Student: What chemical problem does this site pose for a binder?

Tutor: It mixes greasy side chains with exposed backbone and charged groups. A binder has to cover leucines and valines along the strands while accommodating the arginines and the aspartate around them. The target is an integrating conjugative element protein of the PFL_4695 family, from Pseudomonas borbori, and the binder is a nanobody. None of these binders has been made or tested, so every structure and binding effect is a prediction.

Student: The target sequence is: MLPVSSALLSPGNIAPRALNMPGLRPFFLLGGDPRSLSWLRENAARLRAMGAVGLAVEVADSEALSRIRATAPDLVIVPVNGDDIAARLRISHYPVLVTATRLDQ

The starting nanobody is: QVQLQESGGGLVQAGGSLRLSCVASGRTSSDALVVWFRQAPGKERKFVAAIYLEATQYAESVKGRFTISRDNAKNTVHLQMNSLKPEDTAVYYCHSRNLLDGNEYWGKGTQVTVSS

Co-folded model of the target and the binder:
Amino acid sequence: MLPVSSALLSPGNIAPRALNMPGLRPFFLLGGDPRSLSWLRENAARLRAMGAVGLAVEVADSEALSRIRATAPDLVIVPVNGDDIAARLRISHYPVLVTATRLDQ
Amino acid sequence: QVQLQESGGGLVQAGGSLRLSCVASGRTSSDALVVWFRQAPGKERKFVAAIYLEATQYAESVKGRFTISRDNAKNTVHLQMNSLKPEDTAVYYCHSRNLLDGNEYWGKGTQVTVSS
Repeated sequence: MLPVSSALLSPGNIAPRALNMPGLRPFFLLGGDPRSLSWLRENAARLRAMGAVGLAVEVADSEALSRIRATAPDLVIVPVNGDDIAARLRISHYPVLVTATRLDQ
Repeated sequence: QVQLQESGGGLVQAGGSLRLSCVASGRTSSDALVVWFRQAPGKERKFVAAIYLEATQYAESVKGRFTISRDNAKNTVHLQMNSLKPEDTAVYYCHSRNLLDGNEYWGKGTQVTVSS
């Protein structure tokens, strides 16, 4: 349901951090901002290779969502409020890749 | 332990409709990512549609013809397939994945055959 907003998240830098979540399948958080789109473009091949799914956590309308999806059309990217995930993983910024062993930007 | 079971496949003429169901037995989270894939003979398994909470995504080849929906009361995800074409012929699989706990499950698949 659009729009999607995430009060606990904003575009920005995240220092890489180790995780210990065995079995977790990769996913990433992003928004419709220029930083997120540049990151997605640069990382699309890597994200595809690992089978990562995307959560678009700040999306104003269907046109913004289409722009995000068009940047990496082979990936599953769904709009969703990211505040619960942000709280659970102690994340405050996107874009970010989450794997079983790392938070990585 | 979660088990997925697909149903609703079969033989249908081009232009017809089918409704696939993916029923989860056992305890599941309403926030699981559920994806339908399909695999035609001799081809790779391909994405068809996804649902996470109320958000949906469709492969370009099915957009406007297929609708994915979730009935949380019945732990069921549906794929309504309209205006079927022979190129939609495939085994359809549902896949359920919880993002934070690492659990994922596959159904055994259901055959859809569209005759011209």

Numbering runs sequentially along each chain, not by an antibody scheme. Where do the two meet?

Tutor: The binder's CDR2 lies against target R69 and the stretch from L75 to V80, while CDR3 reaches target R25, P26, F27, L55 and R88. Binder L33 in CDR1 rests on target V53, and framework residue F47 on target V76.

Student: The first candidate is A50R, at a CDR2 alanine that just grazes target V76. What happens?

Tutor: Predicted binding is far weaker, and no reliable bound arrangement emerges. A long, charged side chain probably fits poorly beside that valine.

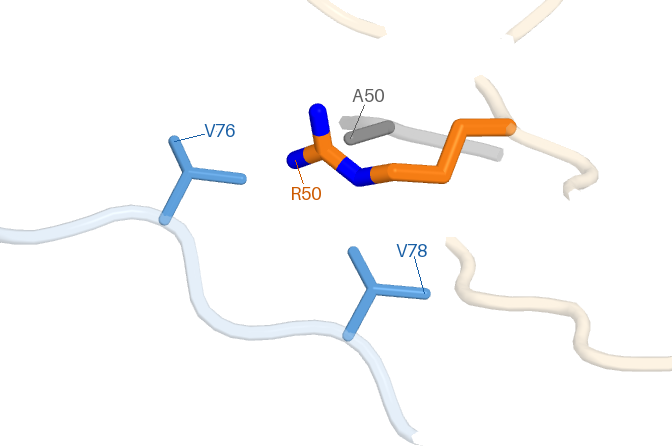
A50R near target V76 and V78, with the old side chain in gray, the new one in orange and target residues in blue. Throughout, dashed lines are the polar contacts of just the one model drawn; the text counts only contacts that most of the models share.

Student: Also in CDR2, A55 rests against target P79. What does A55G do?

Tutor: It is predicted to bind more tightly, and becomes the best design so far. Glycine only brushes target V78 and P79, but binder Y52 gains contact with target I85, and binder L53 with target V80. Removing the methyl may let the loop settle more comfortably, although binder D31 now approaches the like-charged target D84 and binder E104 loses its packing against target R25.

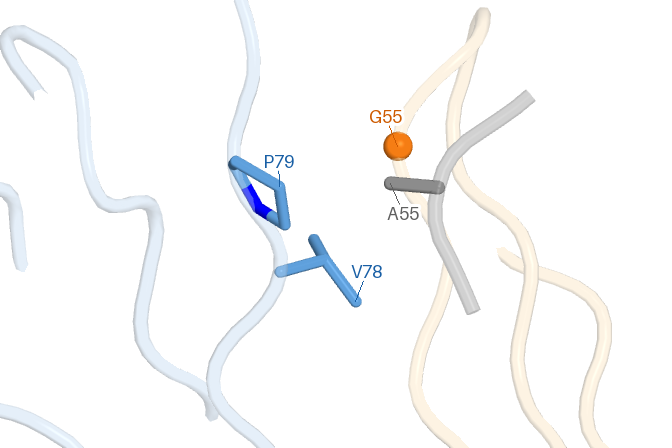
A55G beside target V78 and P79.

Student: With G55 kept, what about D31T+Y52F+R97E+L99F? D31 in CDR1 is near target D84, and Y52 covers target L55, V78, V80 and I85. In CDR3, R97 lies along target R25 and hydrogen-bonds to the P26 backbone, while L99 touches target F27 and L55.

Tutor: This is expected to be a much weaker binder, with no dependable placement on the target. Glutamate might seem a natural partner for target R25, but it cannot donate arginine's hydrogen bond. That is one possible cause among four simultaneous mutations.

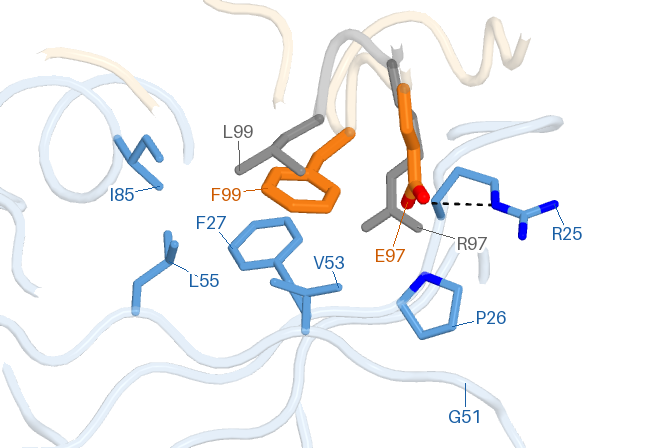
L99F and R97E, with target residues including R25, P26, F27 and L55.

Student: And Y52F alone, on that patch of target L55, V78, V80 and I85?

Tutor: Predicted binding is about the same, so tyrosine stays. Phenylalanine touches the same residues, which suggests that the ring does the packing in this design.

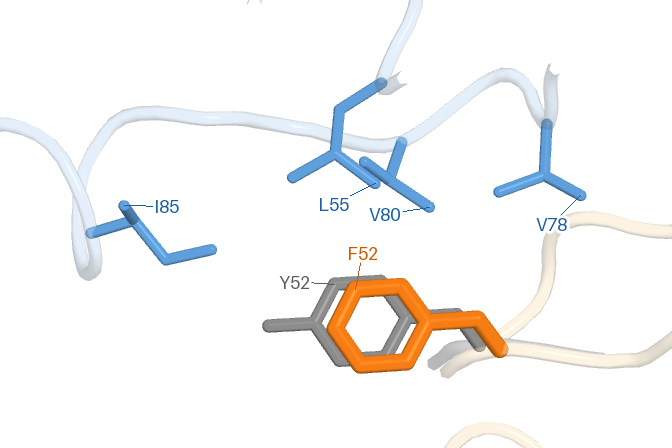
Y52F against target L55, V78, V80 and I85.

Student: How about D31E+Y52R+L53I+E104R? Binder D31 is near target D84, Y52 sits on the hydrophobic patch, L53 touches target V80, and E104 in CDR3 forms a salt bridge with target R25.

Tutor: The combination is computed to be highly unfavorable, and its binding geometry is uncertain. One new arginine would bring charge onto a greasy surface, and the other would face a target arginine. Either could hurt, but neither is isolated here.

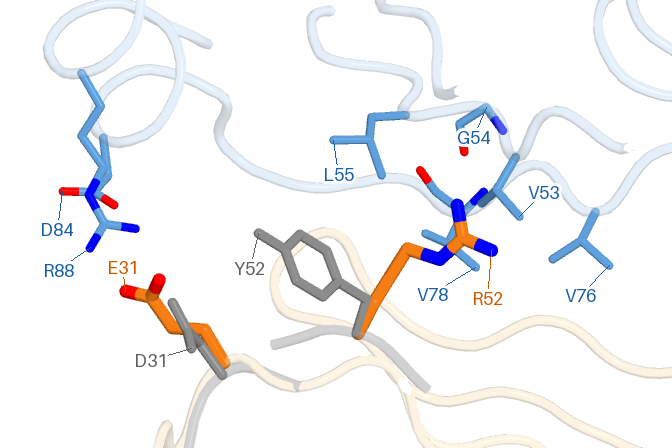
Y52R and D31E laid onto the earlier design's pose, with target residues including L55, V78, D84 and R88.

Student: L100 in CDR3 nestles among target M21, F27, R88 and L89. What comes of L100P?

Tutor: It is predicted to bind far more weakly, without a trustworthy complex to inspect. Proline has less reach than leucine and constrains the backbone, so it may spoil both the packing and the loop's shape.

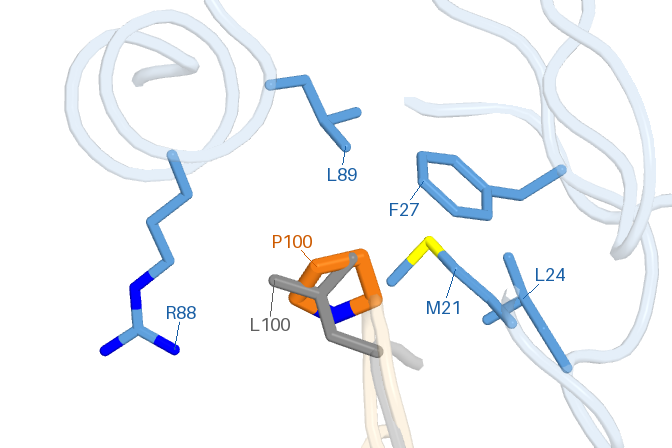
L100P among target M21, L24, F27, R88 and L89.

Student: What about L100V, replacing the same leucine in that pocket?

Tutor: Predicted binding is weaker, though the drop is smaller than with proline. Valine touches target I85 in place of leucine's partners, and binder Y52 loses its own contact with I85. Valine is hydrophobic, but apparently too short for this pocket.

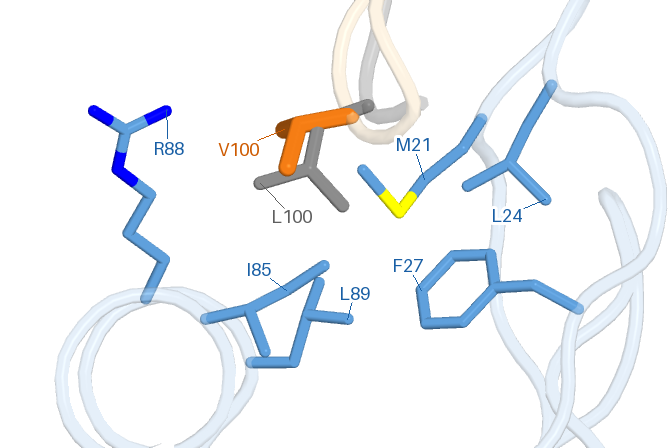
L100V with target residues including F27, I85, R88 and L89.

Student: Nearby in CDR3, G102 skims target G23 and L24. How does G102S fare?

Tutor: It is expected to be a stronger binder, so S102 joins G55 in the best design so far. Serine settles against target G23, while binder L100 loses contact with target M21. A small side chain plausibly fills a space that glycine leaves open.

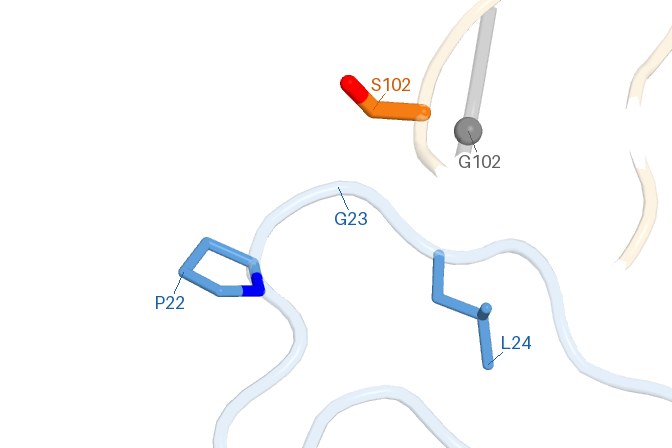
G102S beside target P22, G23 and L24.

Student: In this design, binder Y52 touches target L55, V80 and I85. What does Y52F do here?

Tutor: Now predicted binding is much weaker. Phenylalanine keeps those partners and adds target V78, so the contacts do not explain the loss. A mutation's computed effect in one background need not carry over to another.

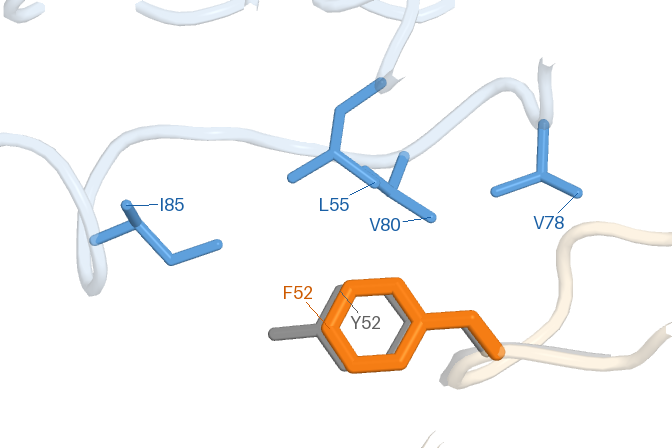
Y52F with target L55, V78, V80 and I85.

Student: Next is Y52F+L53R+Y58L+L99I. Y52 has those same partners, L53 lightly touches target V80 and N81, Y58 in CDR2 has no lasting target contact, and L99 lies on target F27 and L55.

Tutor: This set is computed to be favorable, and all four mutations are carried forward. Binder R53 lies against target V80 and forms a salt bridge with target D84. F52 covers target L55, V78 and V80, I99 retains target F27, and L58 still has no steady partner. Arginine seems suited to a spot where a greasy surface meets an acid, but no single mutation can take the credit.

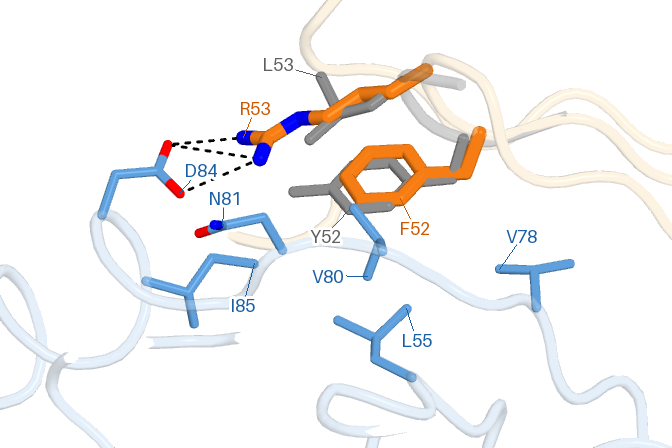
Y52F and L53R, with target residues including L55, V78, V80 and D84.

Student: From there, what of F52Y+E54N+R97L+S102I? F52 covers the patch you describe, and E54 in CDR2 grazes target M1. R97 hydrogen-bonds to the backbone of target R25 and P26, and S102 touches target G23.

Tutor: That candidate is predicted to bind much more weakly. Y52 and I102 preserve the earlier contacts, and N54 gains a backbone-to-backbone hydrogen bond with target M1. L97 still lies against target R25 but loses the hydrogen bonds. Their loss is a reasonable suspect, though the other mutations may contribute.

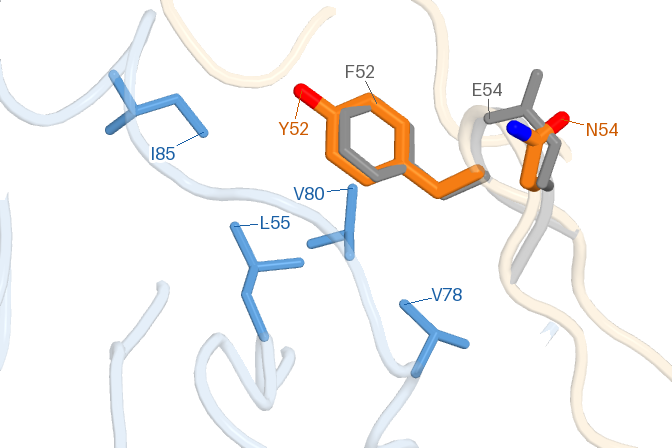
F52Y and E54N, with target L55, V78, V80 and I85.

Student: Binder G55 makes only glancing contact with target V78 and P79. What happens with G55V?

Tutor: A weaker binder is expected. Valine meets target P79, and binder L33, V35 and A50 gain contact with target V76. However, F52 loses target L55, and R53 loses both target V80 and the D84 salt bridge. Bulk here seems to shift the loop, consistent with glycine also outperforming alanine.

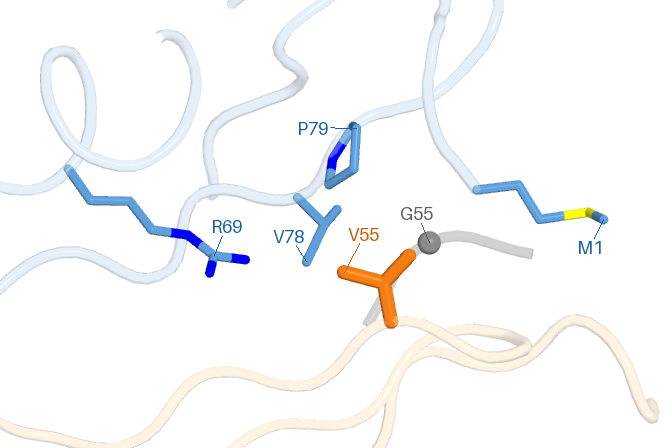
G55V near target M1, R69, V78 and P79.

Student: And D101G, at a CDR3 aspartate that hardly reaches target L24?

Tutor: Predicted binding is essentially unchanged, and aspartate stays. Glycine only skims target G23, L24 and R25, so the acidic side chain probably contributes little.

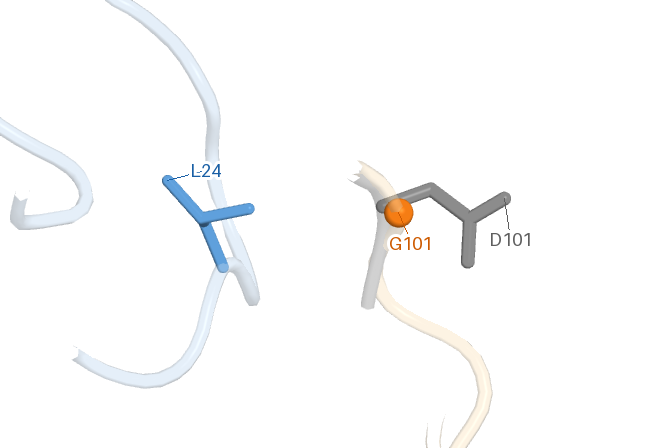
D101G beside target L24.

Student: What about L33N+Q57Y+D101E+S102L? L33 touches target V53, and Q57 in CDR2 lies against target R69 while hydrogen-bonding to the I77 backbone. D101 and S102 sit by target L24 and G23, respectively.

Tutor: Together they are computed to be very unfavorable, leaving no convincing bound structure. Making position 33 polar or removing the glutamine's hydrogen bond could be responsible, but the effects cannot be separated.

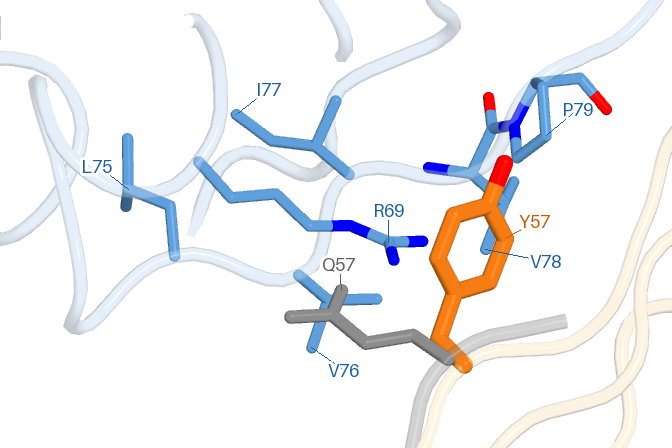
Q57Y laid onto the earlier design's pose, with target residues including R69, V76 and I77.

Student: N98 in CDR3 has no persistent contact with the target. How does N98H do?

Tutor: It is expected to bind about equally well, and is not kept. Histidine finds no steady partner either, which probably explains the indifference.

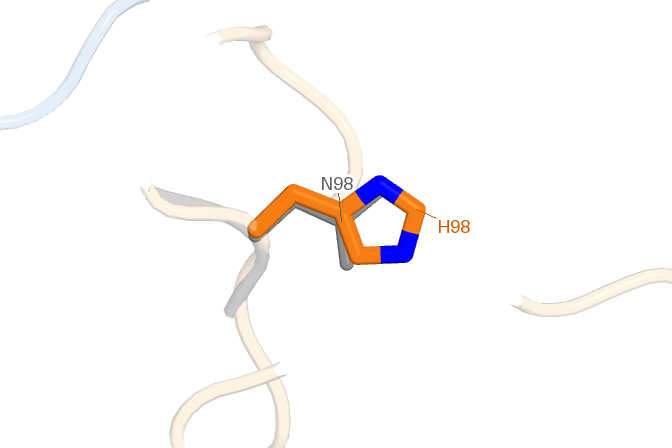
N98H, with no target residue close enough to be drawn.

Student: Binder Q57 touches target R69 and bonds to the backbone of target I77. What does Q57E give?

Tutor: Predicted binding is far weaker. Glutamate forms a salt bridge with target R69, but the backbone hydrogen bond disappears. Binder K63 also comes near the like-charged R69, and F52 loses target V78. Glutamine's amide can donate a hydrogen bond whereas a carboxylate cannot, and the new charge pair apparently fails to compensate.

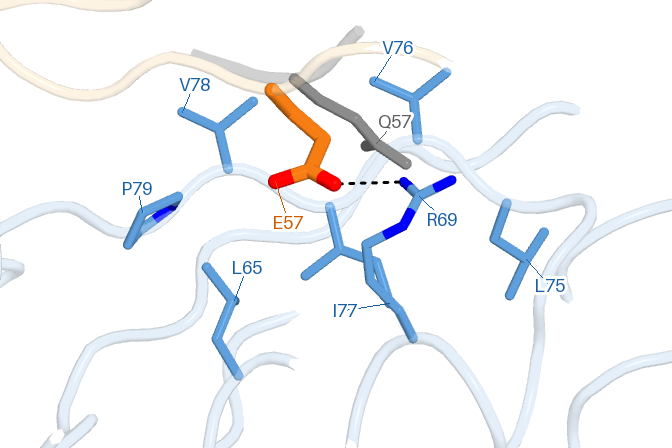
Q57E with target residues including R69, L75 and I77.

Student: What about S102A, where the serine rests on target G23?

Tutor: There is no real change in predicted binding, so serine remains. Alanine touches G23 too, suggesting that a small side chain matters more here than the hydroxyl does.

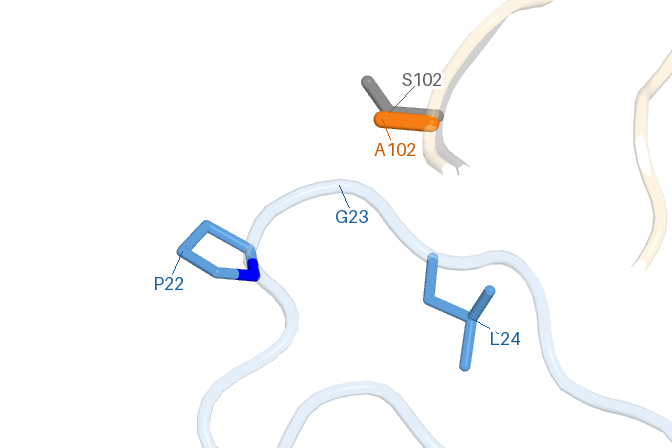
S102A beside target P22, G23 and L24.

Student: Binder R97 lies against target R25, close to its positive charge, and bonds to the backbone of R25 and P26. How does R97Y fare?

Tutor: It is expected to be a far weaker binder. Tyrosine keeps the packing against R25 and removes the like-charge pairing, but makes neither backbone bond. This single mutation supports the idea that those bonds outweigh the repulsion, in line with the mixed candidates carrying glutamate or leucine here.

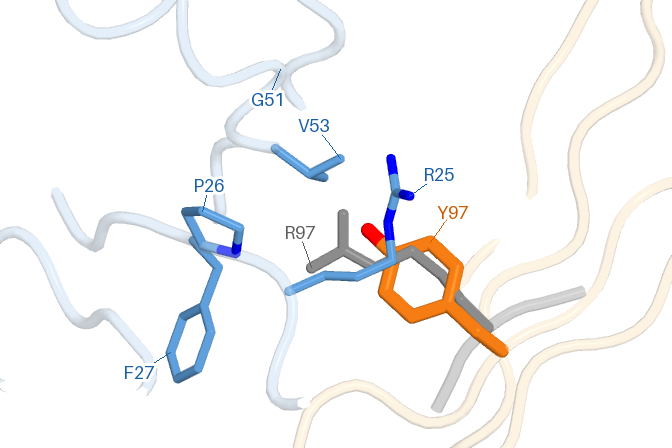
R97Y with target residues including R25, P26 and F27.

Student: And Q57W, replacing the glutamine that meets target R69 and the I77 backbone?

Tutor: It is predicted to bind more weakly. Tryptophan spreads over target L65, R69, I77 and V78 and hydrogen-bonds to the L75 backbone. Binder E54 gains a backbone bond with target M1, and binder E60 a salt bridge with target R69. Against that, the I77 bond is gone, binder T56 loses its backbone hydrogen bond to R69, and binder K63 approaches that arginine. The added contacts seem not to replace the original polar fit.

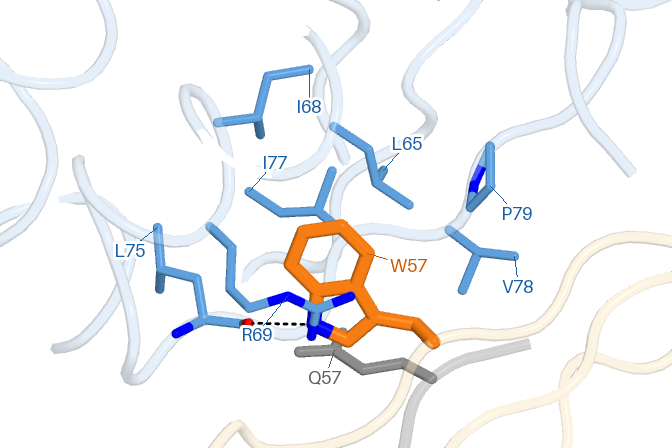
Q57W with target residues including L65, R69, L75 and I77.

Student: Which design comes out best overall?

Tutor: The one carrying Y52F+L53R+A55G+Y58L+L99I+G102S. Its predicted binding is far stronger than the starting nanobody's, and its interface is modelled with confidence.

Its sequence is: QVQLQESGGGLVQAGGSLRLSCVASGRTSSDALVVWFRQAPGKERKFVAAIFREGTQLAESVKGRFTISRDNAKNTVHLQMNSLKPEDTAVYYCHSRNILDSNEYWGKGTQVTVSS

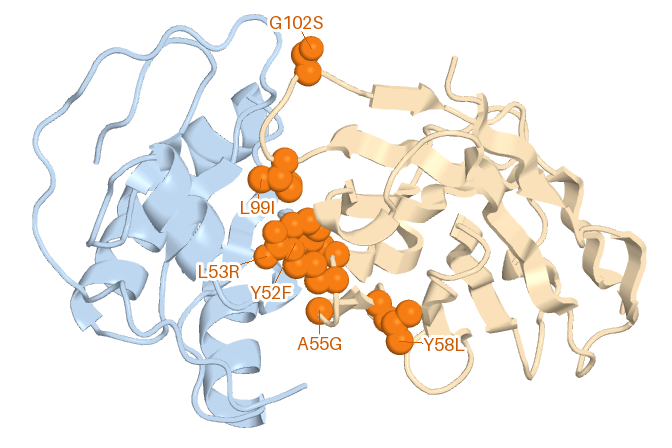
The whole final complex, with the target in pale blue, the binder in pale orange and side chains that differ from the start as orange spheres.

Student: So what does this target want from a binder?

Tutor: The predictions favor hydrophobic packing flanked by hydrogen bonds to the target's backbone. Single mutations give the clearest support to binder Q57, bonding to target I77, binder R97, bonding to target R25 and P26, and binder L100, reaching target F27, I85, R88 and L89. They also favor glycine at binder position 55 and a small residue, serine or alanine, at 102.

The best design places an aromatic ring at 52 over target L55, V78 and V80, an arginine at 53 beside target D84, and an isoleucine at 99 on target F27, though those three mutations are favored only as part of a group. It also retains binder L33 and F47 on target valines, and E104 paired with target R25.

The predictions argue against arginine at binder position 50, bulk at 55, and a shorter or backbone-constraining residue at 100. They also disfavor trading the hydrogen bonds made by Q57 and R97 for a larger ring or a seemingly better match of charges.